A minibinder against a MarR family regulator from Microterricola gilva

The binder covers a patch of helices and short loops where alanine, valine and leucine side chains lie beside charged arginine and glutamate. This surface belongs to a DNA-binding MarR family transcriptional regulator from Microterricola gilva. All structures here are computed, and every effect on binding is an estimate that no experiment has checked.

Target sequence: MGRMTDSLSIELLVAGHRVARLLDGGLRAVGLSAGEAVLLTALGEGALTMGGIMGTLHIGGSTATSLVTRLERAGLVTKTRNPEDARSYIVEVTDAGRAAGETARAAFGAIDRELGAAGQTAIAGHRSLMARLAALAPALD

Starting binder, 75 residues: GPEPPYREAERVIAEAPGLTAEELEAEVERLADYMARVREELPDNEQGRKDRGRGTYLLAKLVKLLNEAKEAAAA

Folding the sequences together gives this model.
């Protein structure tokens, strides 16, 4: 275990899994996966195109399509054709999706309060690493 | 067809100021169990999407009330 924590990139990937497992309890009642909760949170800021979803969540098109399709089937989002590009969709939250998003925000908030107890120096260091990560270009081959 | 358990959930939401966290949690569990069972049975069409959405909407409102009741008890 100590050797895996010597790699910041491996550590971040594993941290994502840990957060997802922590969310399961708070999301179970409303039937959301962690990925669906992240998407509903992003859509709470306003409607997004499929490309906007991919960019905001840093996920591939097939993953974004799967999440949107599941949320649409659940009645939590709607898709409409993008009037500026008929090949793409605009995704927006329904009233039910907004309510489920509030449940998701509460679940994230509980985790954030626990992590925030690490103090401002730890948070600033984390944000510095995230900024460096955000500046890296993905290798798209 | 017969109304899903949404009328009872609506009644519980309306009565929530007089209910305990335990009573609210019981209704959350009841409705969540119903939704888990019927998610696959509802059709993949506009009406099925609306039905699933209504159930999730009510669950989210109940969960919010439950969380508020738990906070009040912990204070």
């Amino acid at each position: 275990m100590g050797r895996m924590t010597d790699s910041l990139s491996i550590e971040l990937l594993v941290a994502g899994h840990r957060v997802a497992r922590l969310l399961d309890g708070g999301l179970r009642a409303v039937g959301l996966s962690a990925g669906e909760a992240v998407l509903l949170t992003a859509l709470g800021e306003g409607a997004l195109t499929m490309g906007g979803i991919m960019g905001t969540l840093h996920i591939g098109g097939s993953t974004a399509t799967s999440l949107v399709t599941r949320l649409e089937r659940a009645g939590l989002v709607t898709k409409t054709r993008n009037p500026e590009d008929a090949r793409s969709y605009i995704v927006e939250v329904t009233d039910a999706g907004r309510a489920a998003g509030e449940t998701a925000r509460a679940a994230f908030g509980a985790i954030d309060r626990e992590l925030g107890a690490a103090g401002q120096t730890a948070i600033a260091g984390h944000r510095s690493l995230m900024a460096r990560l955000a500046a890296l270009a993905p290798a798209l081959d | 067809g017969p109304e899903p358990p949404y009328r009872e959930a609506e009644r519980v939401i309306a009565e929530a100021p007089g209910l305990t966290a335990e009573e609210l949690e019981a209704e959350v569990e009841r409705l969540a169990d119903y939704m888990a069972r019927v998610r696959e049975e509802l059709p993949d069409n506009e009406q099925g999407r609306k039905d699933r959405g209504r159930g999730t909407y009510l669950l989210a409102k109940l969960v919010k009330l439950l969380n508020e009741a738990k906070e009040a008890a912990a204070a």

The starting binder lays its third helix across the patch, helped by the preceding loop. Each round is compared with the baseline, the best design so far. Target residues are marked as such, and all others belong to the binder.

Round 1. Q: Predict the outcome of Val28Ile, Ala36Lys, Leu59Met and Ala74Asn on complex formation. A: Complex formation is predicted to be favored, and all four enter the baseline. In helix 3, Leu59 rests on target Val30, whereas Met59 rests on target Ala29, and Thr56 picks up Val30. Flexible methionine may let this nonpolar patch be covered more fully. In helix 2, Ile28 loses valine's faint touch on target Ala29. Positions 36 and 74 make no lasting contact before or after. No single substitution can take the credit.

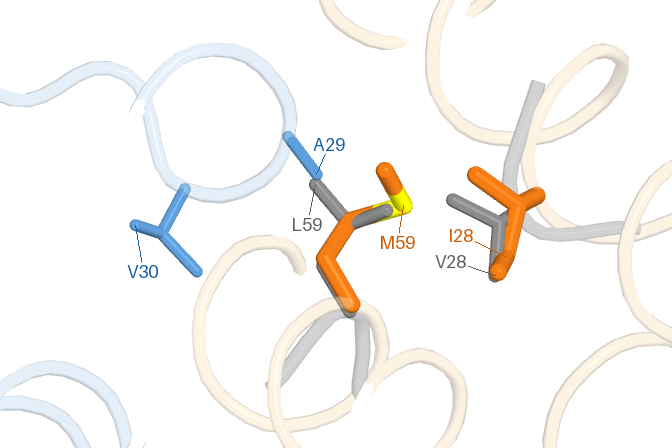
Leu59Met and Val28Ile near target Ala29 and Val30, with old side chains gray, new ones orange and target residues blue. Throughout, dashed lines are the polar contacts of just the one model drawn; the description keeps to bonds found in a majority of the models.

Round 2. Q: Consider Arg39Trp, Asp44Gln, Tyr57Phe and Ala60His. Do they raise, lower or preserve binding? A: They lower predicted binding sharply. In the baseline, Arg39 of helix 2 grazes target Gly31 and Arg73, and loop residue Asp44 leans on that arginine. In helix 3, Tyr57 covers target Ala96 and Ala99, and Ala60 also meets Ala99. The variant has no reliable placement, so its contacts are unknown. Histidine may be too large for alanine's space.

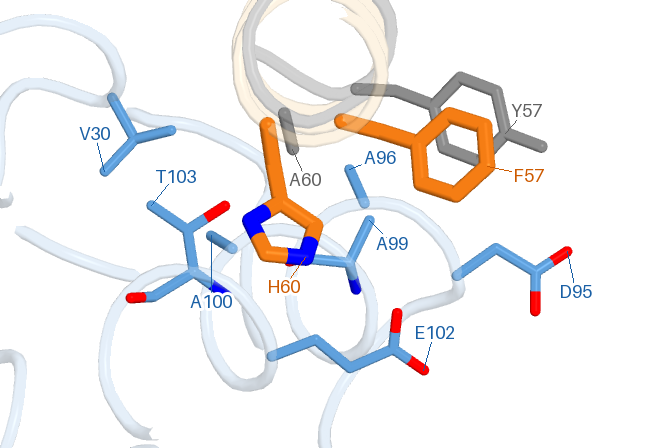
Ala60His and Tyr57Phe, overlaid on the baseline pose, near target Val30, Ala96, Ala99 and Thr103.

Round 3. Q: Identify the impact of Gly53Gln and Tyr57Leu on binding strength. A: Predicted strength decreases greatly. Gly53, in helix 3, forms a backbone-to-backbone hydrogen bond with target Ala74, an approach so close that a side chain may not fit. Leucine also shortens the reach of position 57 toward target Ala96 and Ala99. Either could explain why no convincing complex emerges.

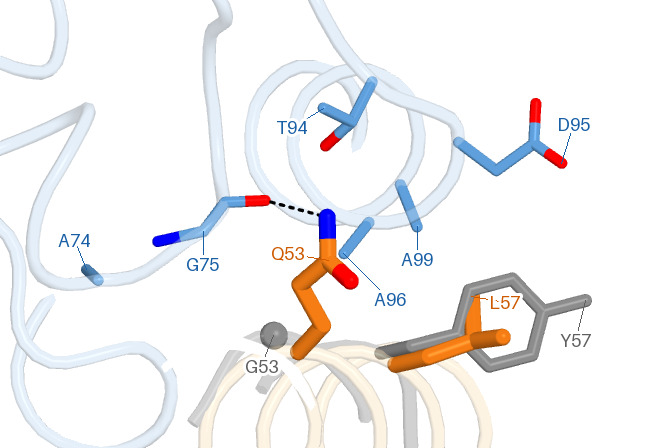
Gly53Gln and Tyr57Leu near target Ala74, Gly75, Ala96 and Ala99.

Round 4. Q: What outcome do Tyr57Glu and Ala60Asn have on complex formation? A: It is predicted to be strongly disfavored, and the binder's position becomes uncertain. Both original residues lie against target Ala99, whose methyl group offers no partner for a carboxylate or an amide. Burying such groups there would plausibly be costly.

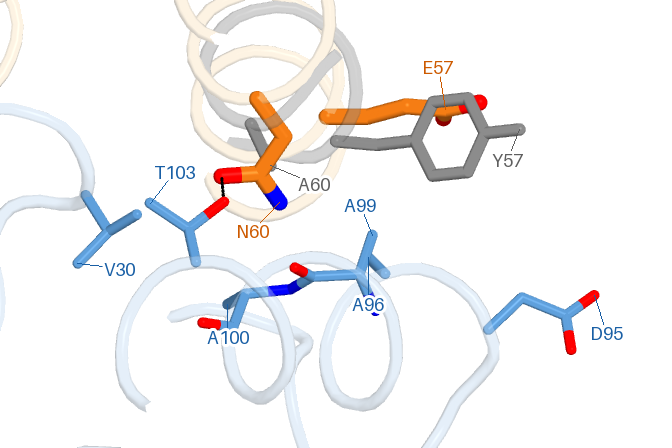
Ala60Asn and Tyr57Glu near target Val30, Asp95, Ala96 and Ala99.

Round 5. Q: Do Gly53Asn, Thr56Val, Tyr57Phe and Ala60Leu raise, lower or preserve binding? A: They lower it greatly in the prediction. Thr56 sits on target Val30 and Leu76, which would seem to suit valine, and phenylalanine keeps the ring at 57. The added bulk at 53 and 60, facing target Ala74 and Ala99, is the likelier problem, though there is no dependable pose to confirm it.

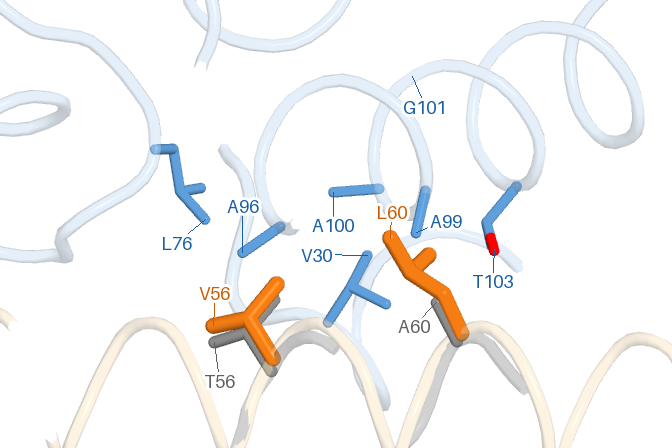
Ala60Leu and Thr56Val, overlaid on the baseline pose, near target Val30, Leu76 and Ala99.

Round 6. Q: Identify the impact of Glu40Gln, Leu42Asn, Asp44Asn and Arg52Tyr on binding strength. A: Computed strength falls steeply, with no settled binding mode. All four sites border target Arg73. Glu40 and Leu42 only brush it, and Asp44 lies against it. Arg52, in helix 3, hydrogen bonds to its backbone and presses on both it and target Ala74, despite the nearby like charge. Tyrosine may not reproduce that fit, and two acids beside a positive residue are lost too.

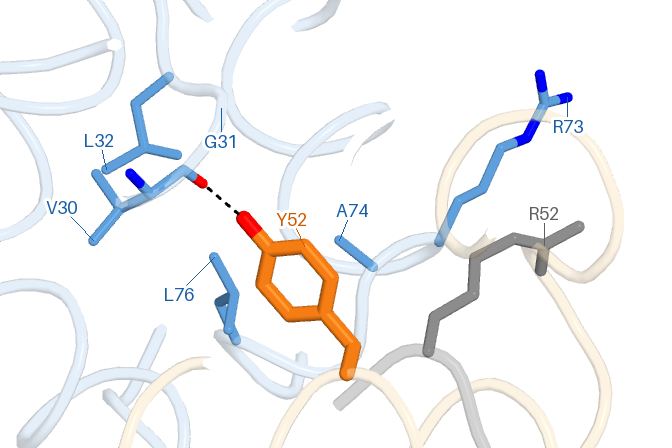
Arg52Tyr near target Val30, Arg73, Ala74 and Leu76.

Round 7. Q: Predict how Leu42Arg, Asp44Glu, Arg52Glu and Ala60Asp affect complex formation. A: It is expected to be heavily disfavored. Glu52 would remove the repulsion with target Arg73, but also arginine's reach and its hydrogen bond donors. Arg42 brings a positive charge near that same target residue, and Asp60 puts an acid against target Ala99. The model finds no trustworthy arrangement, so these costs are only inferred.

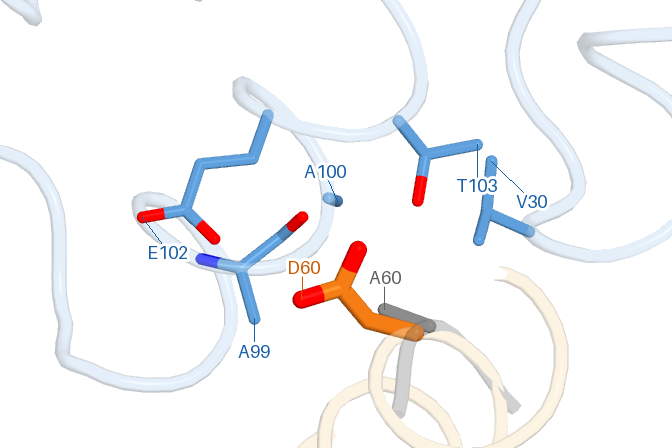
Ala60Asp, overlaid on the baseline pose, near target Val30, Ala99 and Thr103.

Round 8. Q: Consider Tyr57Leu and Ala60Gly. Is binding raised, lowered or preserved? A: Modeled binding is much lower. Leu57 keeps target Ala96 but no longer reaches target Ala99. Gly60 also loses Ala99 and merely skims target Val30 and Thr103. Uncovering Ala99 is a plausible cause, and glycine may also weaken the helix.

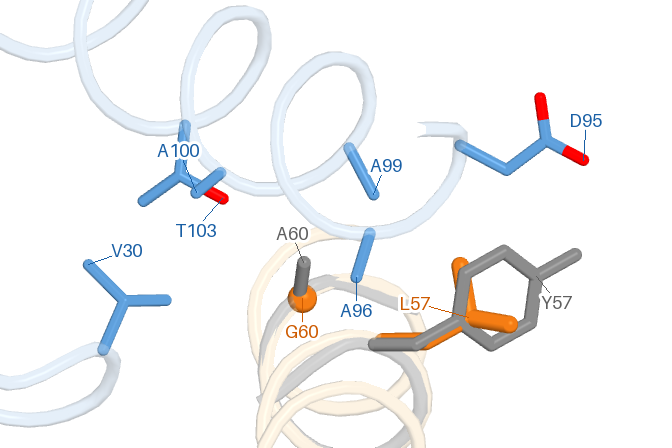
Tyr57Leu and Ala60Gly near target Val30, Ala96, Ala99 and Thr103.

Round 9. Q: Identify the impact of Tyr57Lys on binding strength. A: Predicted strength is essentially unaffected, and the baseline keeps tyrosine. Lys57 covers target Ala96 and Ala99 just as Tyr57 does, presumably with its long hydrocarbon stem. Arg49 also gains a salt bridge to target Glu72. An aromatic ring therefore appears dispensable at 57.

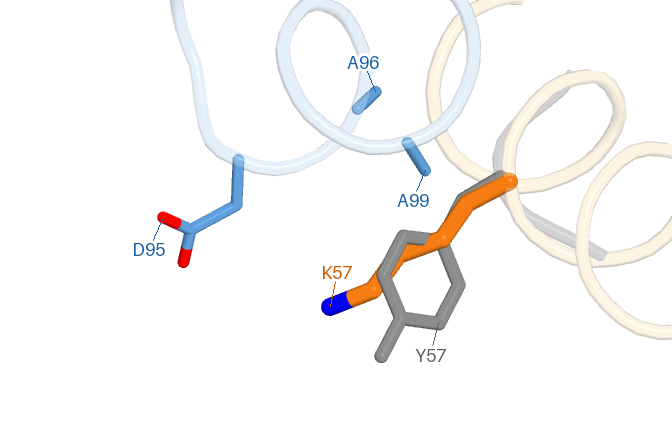
Tyr57Lys near target Asp95, Ala96 and Ala99.

Round 10. Q: What becomes of complex formation with Arg52Gln, Tyr57Leu, Met59His and Ala60Leu? A: It is predicted to be far less favorable. These sites span helix 3's contacts with target Arg73, Ala74, Ala96, Ala99 and Ala29. Histidine is a more polar, rigid partner for Ala29 than methionine, and the leucines may be too short at 57 and too large at 60. Without a credible pose, the effects cannot be separated.

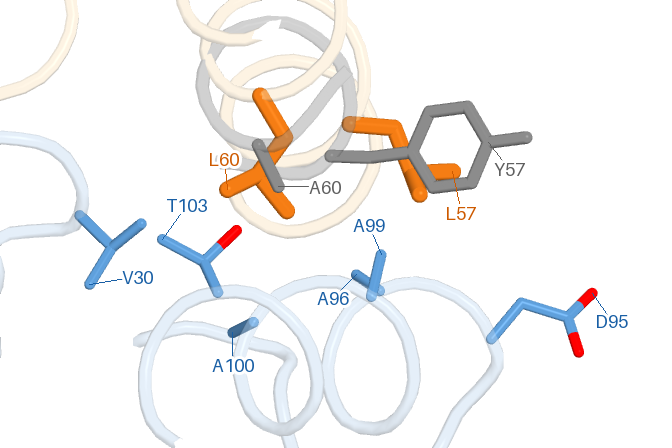
Ala60Leu and Tyr57Leu near target Val30, Ala96, Ala99 and Thr103.

Round 11. Q: Do Arg39His, Glu40Ser, Arg52Asp and Val63Ile raise, lower or preserve binding? A: They lower expected binding markedly, leaving no well-defined complex. Arg39 and Glu40 touch the target only lightly, as does Val63 in helix 3, near target Ala29 and Thr103. Arg52 has the most to lose. Aspartate complements target Arg73 in charge but is probably too short to replace its contacts.

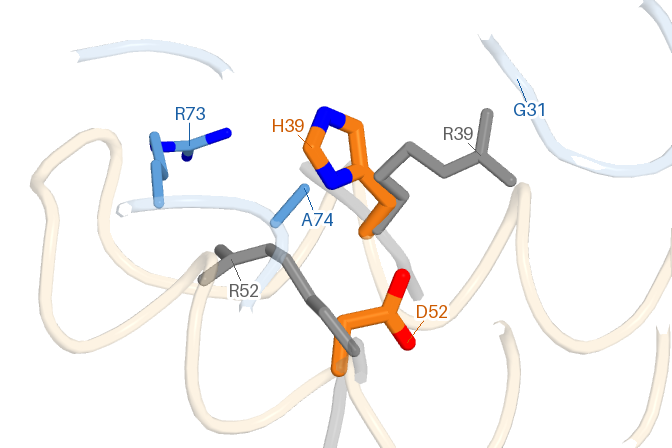
Arg52Asp and Arg39His, overlaid on the baseline pose, near target Gly31, Arg73 and Ala74.

Round 12. Q: Identify the impact of Gly53Met and Ala60Val on binding strength. A: A large decrease is predicted, and the binder has no clear resting place. Both substitutions add nonpolar bulk where helix 3 comes close to target Ala74 and Ala99. The result suggests that a hydrophobic side chain is no help where room is lacking.

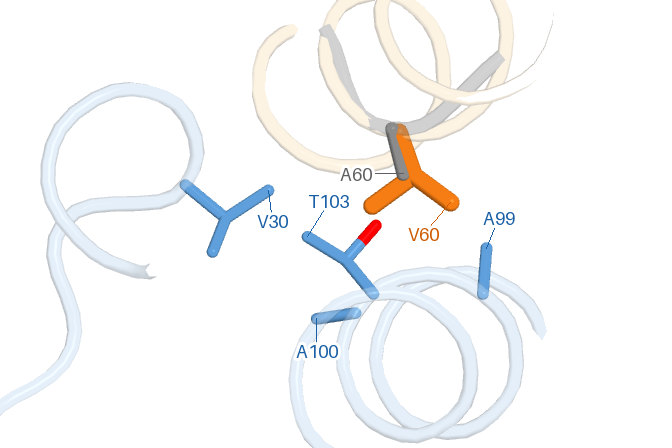
Ala60Val, overlaid on the baseline pose, near target Val30, Ala99 and Thr103.

Round 13. Q: Predict the outcome of Glu40Arg, Arg52Leu, Tyr57Asp and Ala60Val on complex formation. A: It is computed to be strongly disfavored. Arg40 reverses a charge near target Arg73, and leucine cannot make Arg52's side-chain hydrogen bond. Short, charged Asp57 and branched Val60 both seem ill suited to target Ala99. The pose is too uncertain to show which matters most.

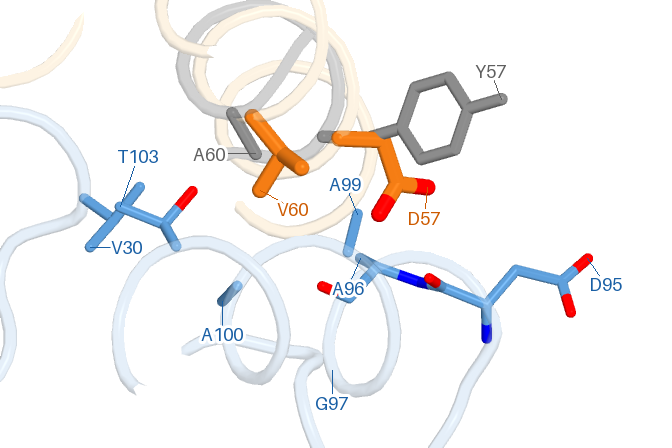
Ala60Val and Tyr57Asp, overlaid on the baseline pose, near target Ala96, Ala99 and Thr103.

Round 14. Q: Consider Gly18Lys and Leu42Ala. Do they raise, lower or preserve binding? A: They raise predicted binding, and both join the baseline. Position 18, in helix 1, has no persistent target contact either way, and Ala42 gives up leucine's slight touch on target Arg73. The gains lie elsewhere: Arg39 hydrogen bonds to the backbone of target Ala29, and Asp44 forms a salt bridge with Arg73, as it does in the starting design. A smaller residue may let the loop settle, though neither substitution is tested alone.

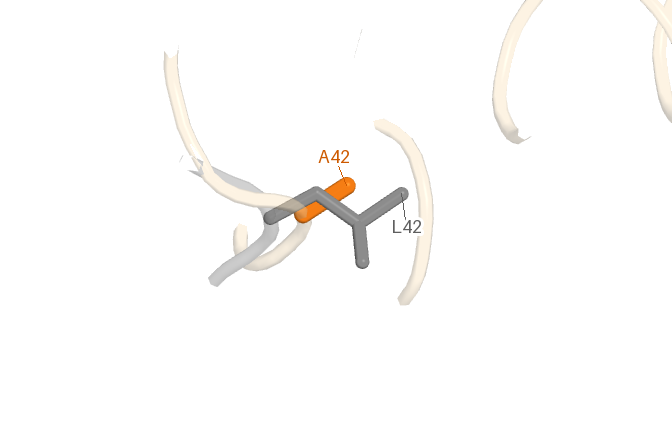
Leu42Ala, with no target residue close enough to be drawn.

Round 15. Q: Identify the impact of Pro5Phe on binding strength. A: Predicted strength increases, and Phe5 enters the baseline. Neither residue at this helix 1 site holds a contact with the target. In helix 2, however, Ala32 now rests on target Ala29, Asp33 forms a salt bridge with target Arg28, and Arg39 hydrogen bonds to the backbone of target Val30. The effect seems indirect, perhaps through the binder's own packing, and the contacts do not reveal how.

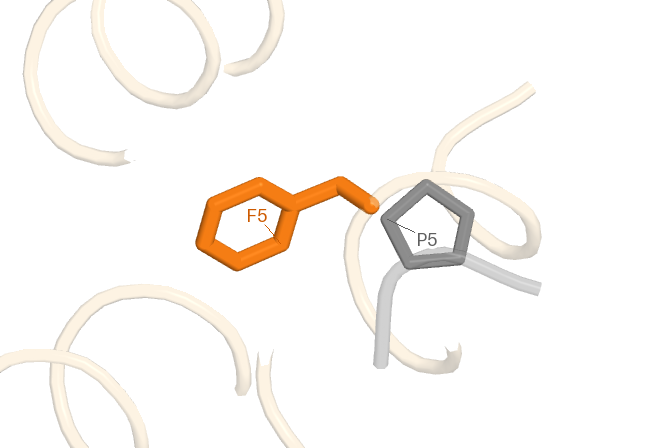
Pro5Phe, with no target residue close enough to be drawn.

Round 16. Q: How do Arg49Tyr, Arg52Leu, Ala60Arg and Val63Arg affect complex formation? A: It is predicted to be greatly disfavored, with no reliable docking. In this baseline, Arg49 lies along target Glu72 and Arg73, and Val63 meets target Thr103. Arg52 still presses on target Arg73 and Ala74, though without its earlier hydrogen bond. The substitutions remove long, flexible side chains from one end of helix 3 and probably crowd target Ala99 and Thr103 farther along.

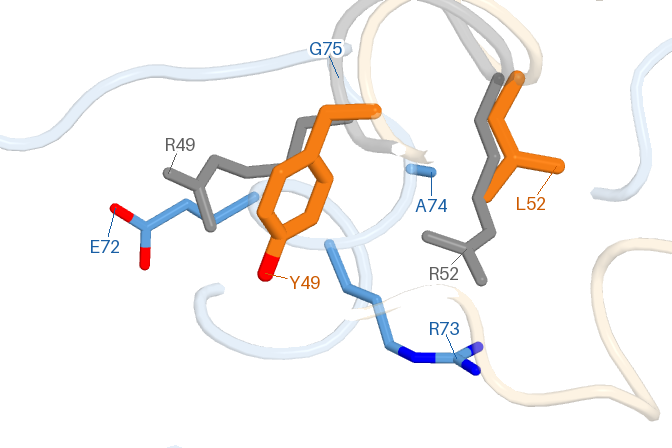
Arg49Tyr and Arg52Leu, overlaid on the baseline pose, near target Glu72, Arg73 and Ala74.

Round 17. Q: Do Arg49Tyr and Gly53Tyr raise, lower or preserve binding? A: They lower modeled binding severely, and no placement is convincing. Tyr49 removes a positive charge beside target Glu72. Tyr53 adds a ring where the binder's backbone meets that of target Ala74, and may force the chains apart.

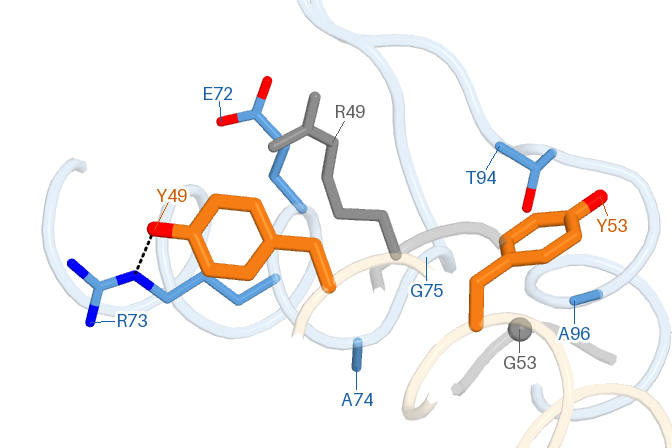
Gly53Tyr and Arg49Tyr near target Glu72, Arg73, Ala74 and Gly75.

Round 18. Q: Identify the impact of Asp33Tyr, Arg49Glu, Arg52His and Tyr57Phe on binding strength. A: Predicted strength drops a long way. Tyr33 cannot keep the salt bridge to target Arg28, Glu49 would face the like charge of target Glu72, and His52 has less reach toward target Arg73. Phe57 loses only a hydroxyl. With the pose unresolved, no one cause can be assigned.

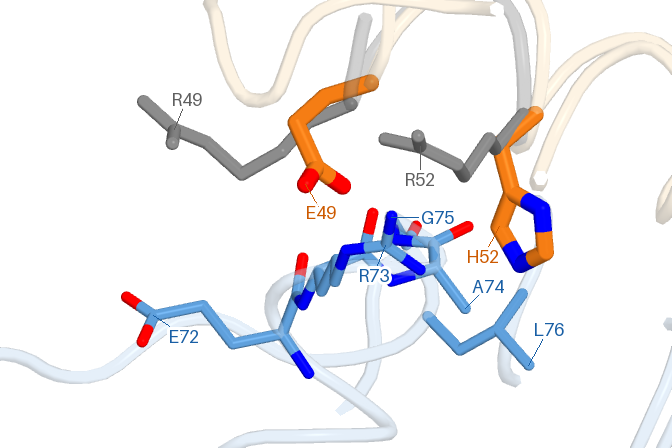
Arg49Glu and Arg52His, overlaid on the baseline pose, near target Glu72, Arg73 and Ala74.

The best design is the one from round 15, carrying Pro5Phe, Gly18Lys, Val28Ile, Ala36Lys, Leu42Ala, Leu59Met and Ala74Asn. It is predicted to bind far better than the start, with a confidently modeled interface.

Final binder: GPEPFYREAERVIAEAPKLTAEELEAEIERLADYMKRVREEAPDNEQGRKDRGRGTYLMAKLVKLLNEAKEAANA

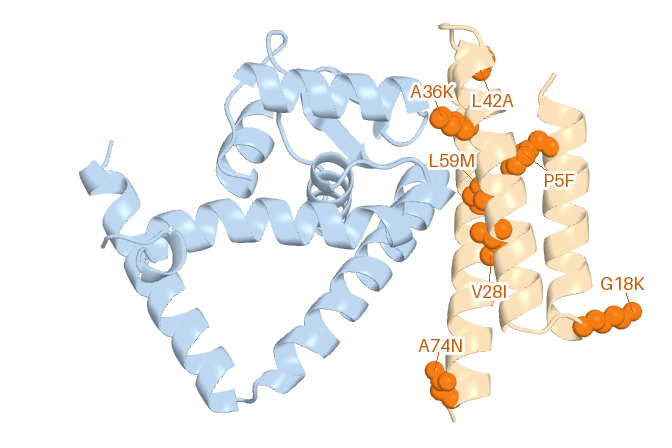
The whole final complex, with the target pale blue, the binder pale orange and side chains that differ from the start as orange spheres.

For this target, the predictions favor a closely fitting third helix, with Gly53 against target Ala74 and Ala60 against target Ala99. Position 57 appears to need enough reach to cover target Ala96 and Ala99, which tyrosine and lysine both supply. Thr56, Met59 and Val63 offer uncharged surfaces to target Val30 and Leu76, Ala29, and Thr103 respectively, while Ala32 adds a small contact with Ala29.

Around this core, the predictions favor long arginines at 49 and 52 along target Glu72 to Ala74, acids at 33 and 44 opposite target Arg28 and Arg73, and Arg39 as a donor to the target's backbone. They argue against any side chain at 53, a larger or smaller residue at 60, an acid at 57 and replacement of Arg52, although each of these is tested only alongside other substitutions. The predicted gains come from rounds that leave those positions intact and alter the edge of the interface or sites beyond it.